Scientist: The target is small ribosomal subunit protein eS19 from Candidatus Nanohaloarchaea, with this sequence: MTTVYDVKAEPLIQEVADNLQEEFEAPEWTKYVKSGSNRDNPPEQEDWYHIRSAAILRKIYTDGPLGVSKLRTIYGSRQDNGHGPEHHGKASGKVIRTALQNLEEADLVETEEGEGRKITDQGKSFLDEKSEKVI

The starting nanobody, numbered sequentially, is: DVQLVESGGGVVQPGGSLRLSCVASGYTFPIFSAGWYRQAPGKEREKVAHIGRTLPNRYADSAKGRFTISRDESKNTVYLQMNSLRPEDTAAYYCRAGLSGSKTWYWGQGTLVTVSS

Here is the predicted structure of the unmutated complex.
């Protein structure tokens, strides 16, 4: 049986993101958030919110349980310049909290008190099934 | 031009039932996911039910056991069956749906549900 561990992350994340677009809507404010790292490309990727949600879901599958604080570290910016992180951290925290809420409402993750979010049986099956599609 | 059209609202006595319908018109792509929302006067809009493409249906705690969301793909229609209605269910009910081939989700115009004697 194919699992998340049998496939490359990037194709899986894109496949999951495409499916998540059909399960829940990206919040309206996501159109106004600058993710900032895609300086080489003219347009921002329209599905970035679902891509981030898919990446978070995969990370929770492999390394969960994970909380907002750890996920912000994983997907946060590097502090090479010693910037005040409050502005950037706030935007990252909102994205992560909202993505976790959407994933939990879809029954893909669940809150484990004191530990953050962990993968549900539904979430595991969902990811393994999508892994089989991209192998 | 895509339009979502709700129907089935009305005035009903407590304990009664209504079935709301939300149909995508304009001969467009199928509804792949949808939710029903409601807004009572002076209150914030709340989601009461959701039907996705592949994942289980979801319901607000206030709706569990009384409301059932469903889809008829042949009619490109999403339904909300509301049973055991209570006065606190009085609200404008809105459909919010995603259509295949579009990245935009759409709102319906709303249909009014009044539960009173």
């Amino acid at each position: 049986m194919t699992t998340v561990y049998d496939v490359k992350a990037e194709p899986l994340i894109q496949e999951v993101a495409d499916n998540l677009q059909e399960e829940f809507e990206a919040p309206e404010w996501t159109k106004y958030v600058k993710s900032g790292s895609n300086r080489d490309n003219p347009p921002e990727q329209e599905d970035w919110y679902h891509i981030r949600s898919a990446a978070i879901l995969r990370k929770i599958y492999t390394d969960g349980p994970l909380g907002v604080s750890k996920l912000r570290t994983i997907y946060g910016s590097r502090q090479d310049n010693g910037h005040g992180p409050e502005h950037h951290g706030k935007a990252s925290g909102k994205v992560i909290r909202t993505a976790l809420q959407n994933l939990e409402e879809a029954d893909l993750v669940e809150t484990e008190e004191g530990e953050g979010r962990k993968i549900t049986d539904q979430g595991k099956s969902f990811l393994d099934e999508k892994s089989e599609k991209v192998i | 031009d895509v339009q979502l059209v709700e129907s089935g609202g009305g005035v009903v006595q407590p304990g009664g039932s209504l079935r709301l319908s939300c149909v995508a018109s304009g001969y467009t792509f199928p509804i792949f996911s949808a939710g029903w929302y409601r807004q009572a006067p002076g209150k914030e809009r709340e989601k009461v039910a959701h039907i996705g493409r592949t994942l289980p249906n979801r319901y607000a705690d206030s709706a569990k056991g009384r409301f059932t969301i469903s889809r008829d793909e042949s009619k490109n229609t999403v339904y909300l069956q509301m049973n055991s209605l209570r006065p606190e269910d009085t609200a404008a009910y809105y459909c919010r749906a995603g259509l295949s081939g579009s990245k935009t989700w759409y709102w319906g115009q709303g249909t009014l549900v009044t539960v009173s004697s």

Colleague: All the structures and binding effects we discuss are computed predictions, not experimental measurements.

Scientist: In the binder's CDR2, Gly52 only grazes the target's Glu22 and Glu23. What does Gly52 to Met do?

Colleague: The mutant is predicted to bind far worse than the starting design, which stays. No reliable pose emerges, perhaps because a long side chain has no room against that helix.

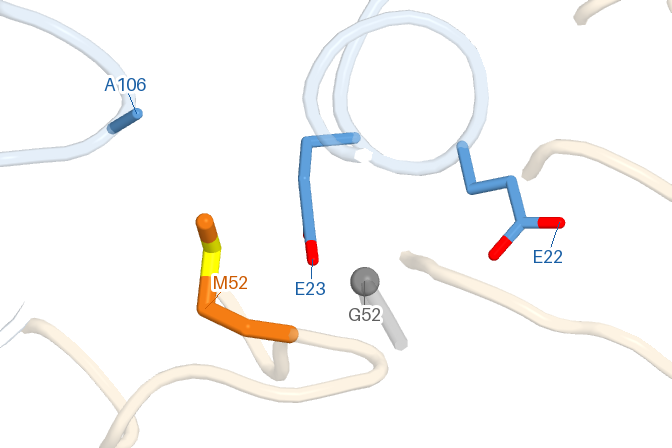
Gly52 to Met near Glu22, Glu23 and Ala106, with the old side chain gray, the new one orange and target residues blue. Each close-up shows one of several predicted models, with close polar atoms joined by dashes; the text follows the consensus of the predictions, so the two can differ.

Scientist: What about Arg53 to Asn with Thr54 to His? Arg53 forms a salt bridge with the target's Glu22, and both residues hydrogen-bond to its Glu23.

Colleague: The pair is predicted to be helpful and becomes the current lead. Asn53 hydrogen-bonds to Glu22, while His54 lies against the target's Asn19, Glu22 and Glu23 and bonds to each. The binder's Arg58 also gains a salt bridge to Glu23. Wider coverage of the helix may explain the gain, but neither mutation can be credited alone.

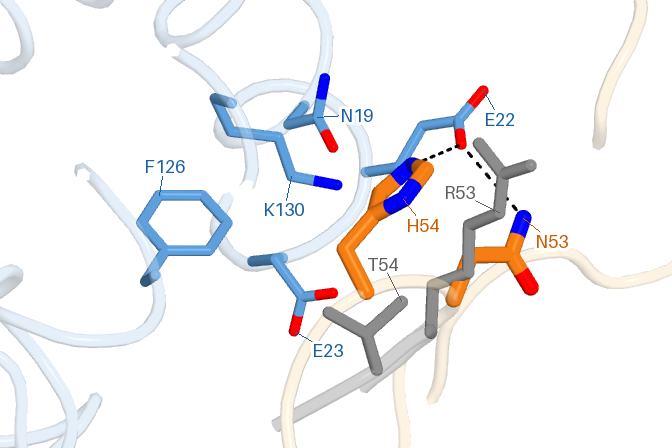
Arg53 to Asn and Thr54 to His, with the target's Asn19, Glu22 and Glu23.

Scientist: Suppose we change that His54 to Asn, along with Lys103 to His in CDR3, where the lysine just brushes the target's Gln21.

Colleague: That is much less likely to bind than the current lead, by the model. Asn54 still hydrogen-bonds along the helix but no longer rests against Glu22 and Glu23, and His103 stays peripheral. Losing the ring's surface is a plausible cause, though the two mutations aren't separated.

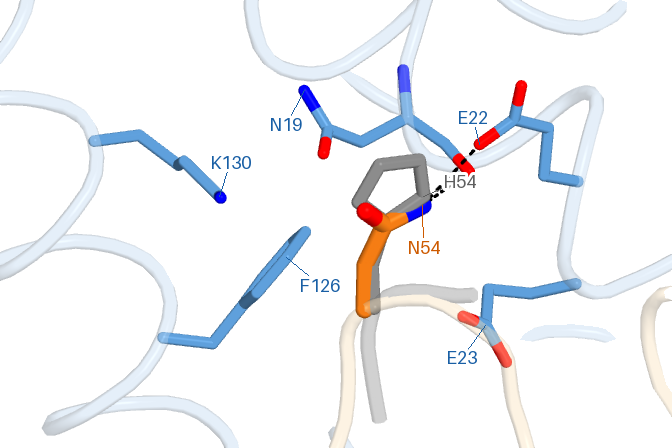
His54 to Asn, with the target's Asn19, Glu22 and Glu23.

Scientist: Next is Ser33 to Gly in CDR1, with Gly52 to Ser. Ser33 hydrogen-bonds to the backbone of the target's Glu22, while Gly52 hardly makes contact.

Colleague: This mutant is predicted to bind better, and both mutations carry forward. Gly33 gives up that bond, but the binder's His50 takes it over. Ser52 sits against Glu22 and hydrogen-bonds to the target's Glu23, although some other bonds to Glu23 disappear. A small hydroxyl side chain seems to fit where methionine did not, but either mutation could supply the gain.

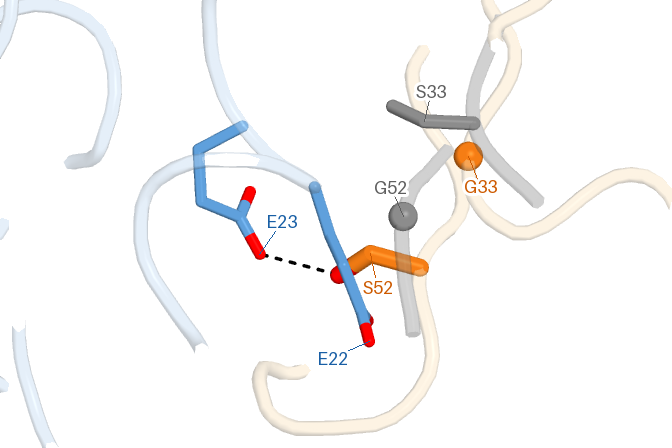
Ser33 to Gly and Gly52 to Ser, with the target's Glu22 and Glu23.

Scientist: The binder's Leu55, in CDR2, nestles among the target's Glu23, Leu108, Gln122 and Phe126. How does Leu55 to Asn fare?

Colleague: It is predicted to be very harmful. Asn55 adds a hydrogen bond to Glu23 but loses Leu108 and Gln122, and the binder's His54 loses a bond to the target's Lys130. A polar amide is probably a poor substitute on this largely hydrophobic patch.

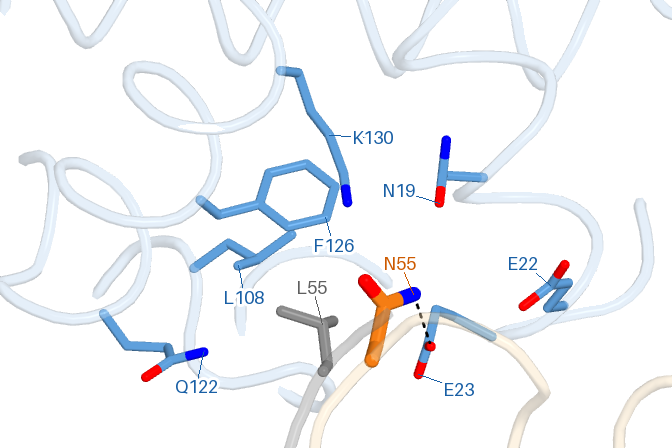
Leu55 to Asn, with the target's Glu23, Leu108, Gln122 and Phe126.

Scientist: And Leu55 to Phe, at the same patch?

Colleague: Predicted binding is far worse than for the current lead. The ring touches Glu23, Leu108 and Phe126 but not Gln122, and the binder's Asn53 and His54 each lose a hydrogen bond. That suggests shape matters as well as hydrophobicity.

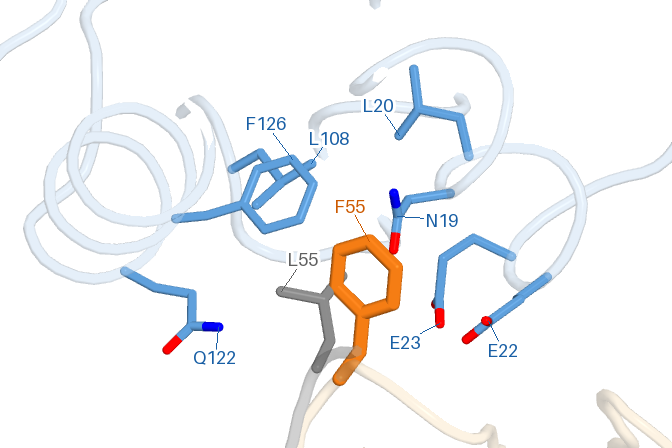
Leu55 to Phe, with the target's Glu23, Leu108, Gln122 and Phe126.

Scientist: Arg58, also in CDR2, pairs with the target's Glu23, hydrogen-bonds to its Glu105 backbone and leans on Ala106. What about Arg58 to Leu?

Colleague: By the model, binding becomes much less likely. Of those contacts, leucine keeps only Ala106. It has neither a charge nor a side-chain hydrogen-bond donor, which probably leaves this acidic surface without a suitable partner.

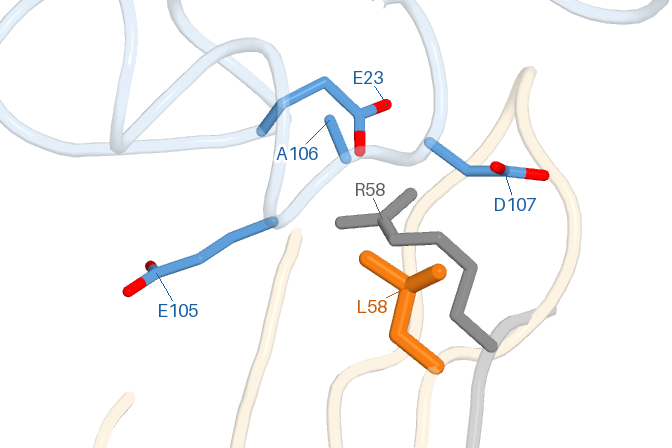
Arg58 to Leu, with the target's Glu23, Glu105 and Ala106.

Scientist: In CDR1, Phe32 rests on the target's Gln21 and Glu22. What happens with Phe32 to Lys?

Colleague: The mutation is predicted to be helpful and joins the current lead. Lys32 touches the same residues, while Trp105 in the binder's CDR3 gains contacts along the target's Glu23, Phe24 and Glu25. A positive charge may suit the acidic neighbourhood, although no salt bridge from Lys32 appears.

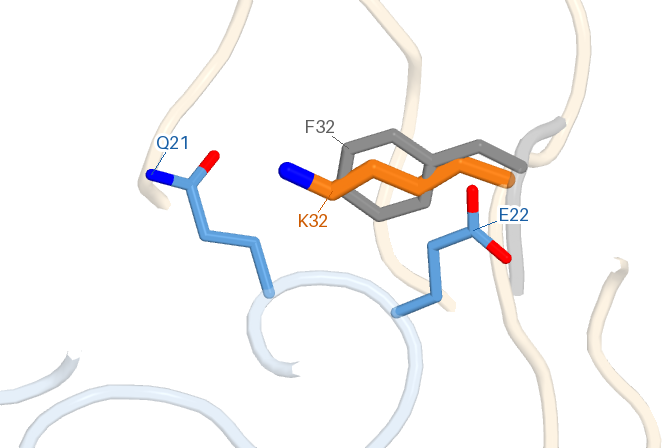
Phe32 to Lys, with the target's Gln21 and Glu22.

Scientist: Take Asn57 to Asp in CDR2 and Ser100 to Glu in CDR3. Neither original residue has a lasting contact with the target.

Colleague: Together they are predicted to be harmless, with no gain, so the current lead stays. The new side chains don't engage the target either, which probably explains why their charges are tolerated.

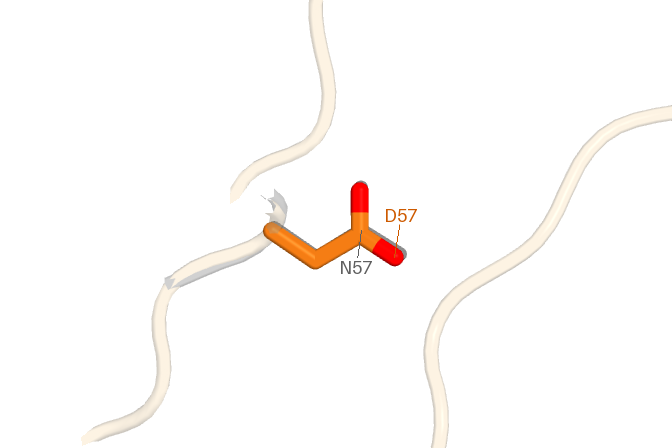
Asn57 to Asp, with no target residue close enough to draw.

Scientist: What if Asn57 to Asp comes with Ser102 to Glu, another CDR3 position with no stable contact?

Colleague: The mutant is predicted to bind about as well as the current lead and isn't kept. Both positions stay clear of the target.

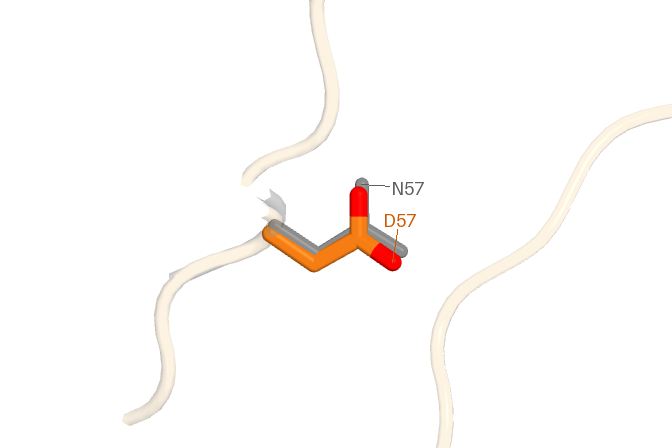
Asn57 to Asp, with no target residue within drawing range.

Scientist: Now His54 to Gln with Leu55 to Gly. His54 touches the target's Asn19 and hydrogen-bonds to Glu22 and Lys130, while Leu55 covers the Leu108 and Phe126 patch.

Colleague: That combination is predicted to bind far worse. The pose shifts, with Gln54 moving onto the patch and Gly55 only skimming the target's Ala106 and Asp107. The binder's His50 and Ser52 lose contacts too. Leucine may hold the loop in register, though both mutations could contribute.

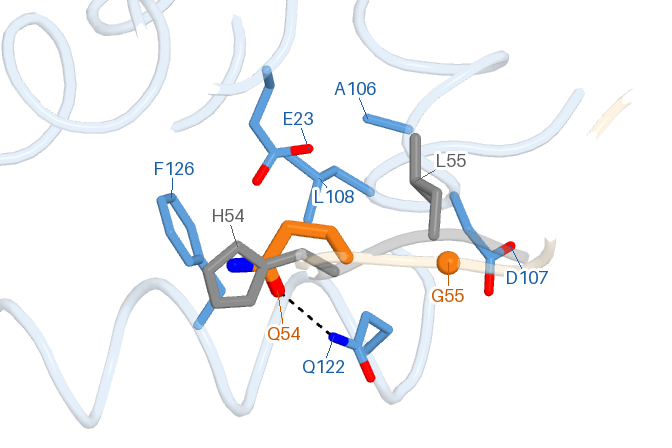
His54 to Gln and Leu55 to Gly, with the old binder laid onto the new pose near the target's Glu23, Leu108 and Phe126.

Scientist: How about Asn53 to Asp with His54 to Tyr? Both original residues hydrogen-bond to the target's Glu22, and His54 also reaches Asn19 and Lys130.

Colleague: The model finds this about as likely to bind as the current lead, which stands. Asp53 keeps a backbone bond to Glu22 but brings like charges together. Tyr54 lies on Asn19 and Glu22 without histidine's hydrogen bonds. Perhaps a ring's packing matters more than those bonds, or the two mutations offset each other.

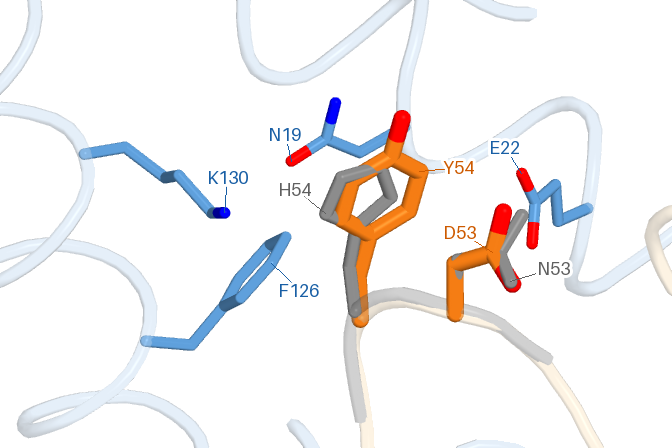
Asn53 to Asp and His54 to Tyr, with the target's Asn19, Glu22 and Lys130.

Scientist: The binder's Ser52 sits against the target's Glu22 and bonds to Glu23. What does Ser52 to His do?

Colleague: It is predicted to be severely harmful. As with methionine, no dependable pose is found, so the site is probably too tight for a large side chain.

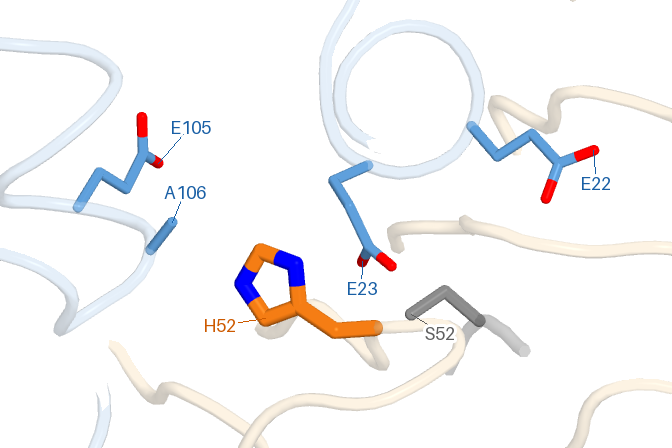
Ser52 to His, with the target's Glu22, Glu23, Glu105 and Ala106.

Scientist: And Ser102 to Glu alone, where the serine has no persistent contact?

Colleague: That is predicted to be harmless but no better, and it isn't adopted. Glu102 finds no partner. The binder's Lys47 gains contact with the target's Glu105, and its His54 a backbone bond to Glu22, without evident benefit.

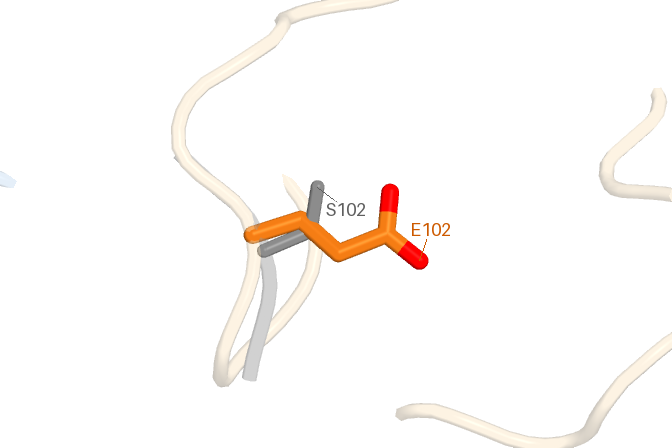
Ser102 to Glu, with no target residue near enough to show.

Scientist: Consider Ser52 to Thr with Leu55 to Tyr. The serine contacts the target's Glu22 and Glu23, and the leucine its hydrophobic patch.

Colleague: This mutant is far less likely to bind, by the model, and has no trustworthy pose. Tyrosine may fit badly, as phenylalanine seemed to, and threonine's extra methyl may crowd position 52. We can't tell whether threonine alone would be tolerated.

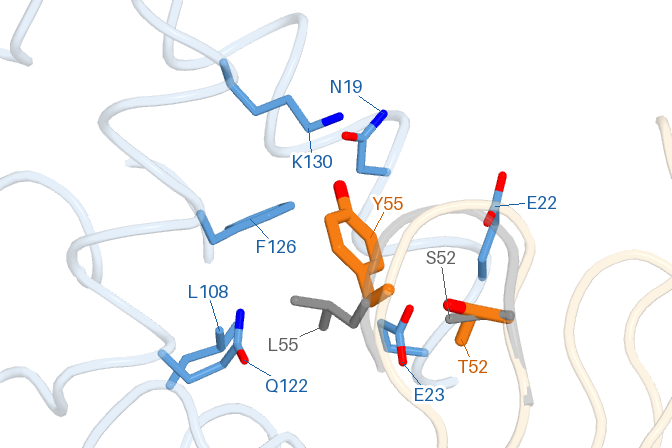
Ser52 to Thr and Leu55 to Tyr, laid onto the earlier design's pose near the target's Glu22, Glu23, Leu108 and Phe126.

Scientist: What about Asn53 to Arg with Pro56 to Asn? Asn53 bonds to the target's Glu22, and Pro56 lies against its Gln122.

Colleague: Binding is predicted to be much worse. Yet Arg53 restores the salt bridge to Glu22, and Asn56 hydrogen-bonds to Gln122, so the contacts don't explain it. Proline's rigidity may help position the binder's Leu55, but this pair doesn't isolate that.

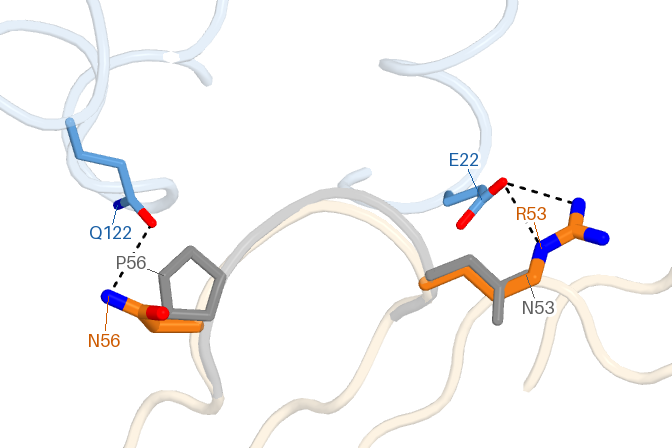
Asn53 to Arg and Pro56 to Asn, with the target's Glu22 and Gln122.

Scientist: Gly101 in CDR3 makes no regular contact with the target. What about Gly101 to Tyr?

Colleague: Predicted binding is essentially unchanged, and the current lead remains. Even this large ring finds no lasting partner, so that stretch of CDR3 seems to lie outside the interface.

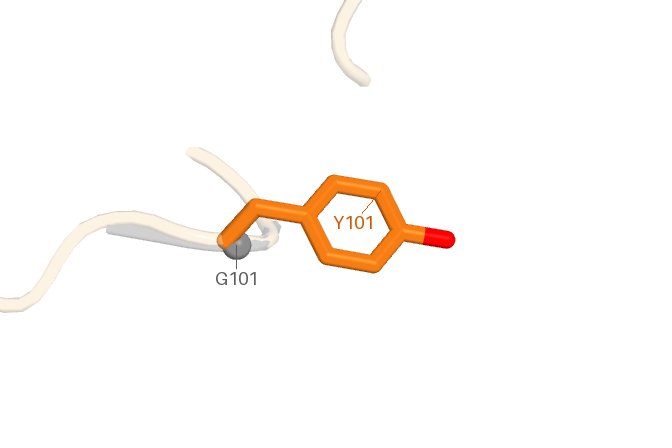
Gly101 to Tyr, with no target residue close enough to draw.

Scientist: Then Leu55 to Gln with Lys103 to Glu? Leu55 fills its patch, while Lys103 lightly brushes the target's Glu25, Glu44, Glu46 and Asp47.

Colleague: The pair is predicted to be highly harmful. Gln55 loses the target's Leu108 and Gln122, just as asparagine did. Glu103 remains peripheral, but its negative charge near acidic residues could add to the loss.

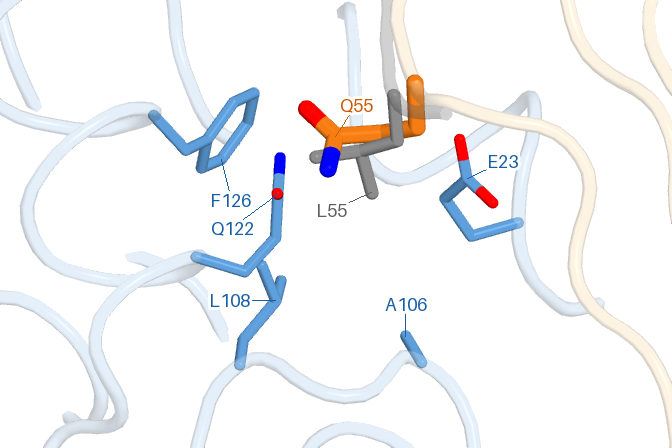
Leu55 to Gln, with the target's Glu23, Leu108, Gln122 and Phe126.

Scientist: Which design comes out best overall?

Colleague: The one combining Phe32 to Lys, Ser33 to Gly, Gly52 to Ser, Arg53 to Asn and Thr54 to His. It has a confidently modelled interface and is predicted to bind far better than the start. Its sequence is: DVQLVESGGGVVQPGGSLRLSCVASGYTFPIKGAGWYRQAPGKEREKVAHISNHLPNRYADSAKGRFTISRDESKNTVYLQMNSLRPEDTAAYYCRAGLSGSKTWYWGQGTLVTVSS

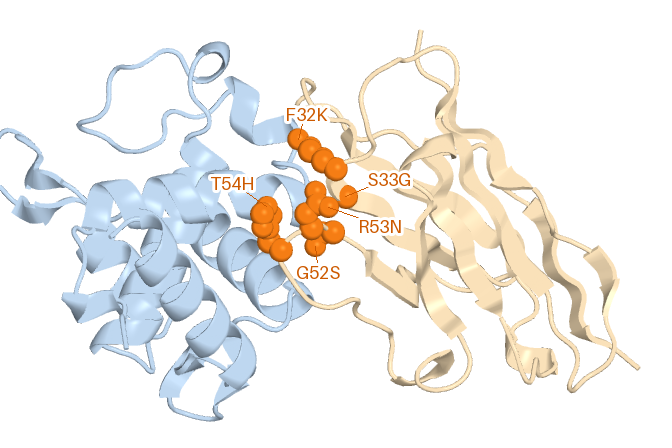
The final complex, with the target pale blue, the binder pale orange and side chains that differ from the start as orange spheres.

Scientist: So what does this target want from a binder?

Colleague: The predictions favor a CDR2 fitted closely to the target's acidic helix at Glu22 and Glu23. That means a small serine at binder position 52, hydrogen bonding from His50 and Asn53, and probably a ring at 54. Leu55 covers the target's Leu108 and Phe126, with Pro56 alongside, and Arg58 links the target's Glu23 to its Glu105 backbone. In CDR1, lysine is favored over phenylalanine at 32. In CDR3, Arg96 and Trp105 meet the target's Glu25, though neither was varied.

The predictions argue against bulk at binder position 52, polar or aromatic replacements for Leu55, and trading Arg58 for a hydrophobic residue. The mutations tried at 57 and 100 to 102, away from the target, make little predicted difference.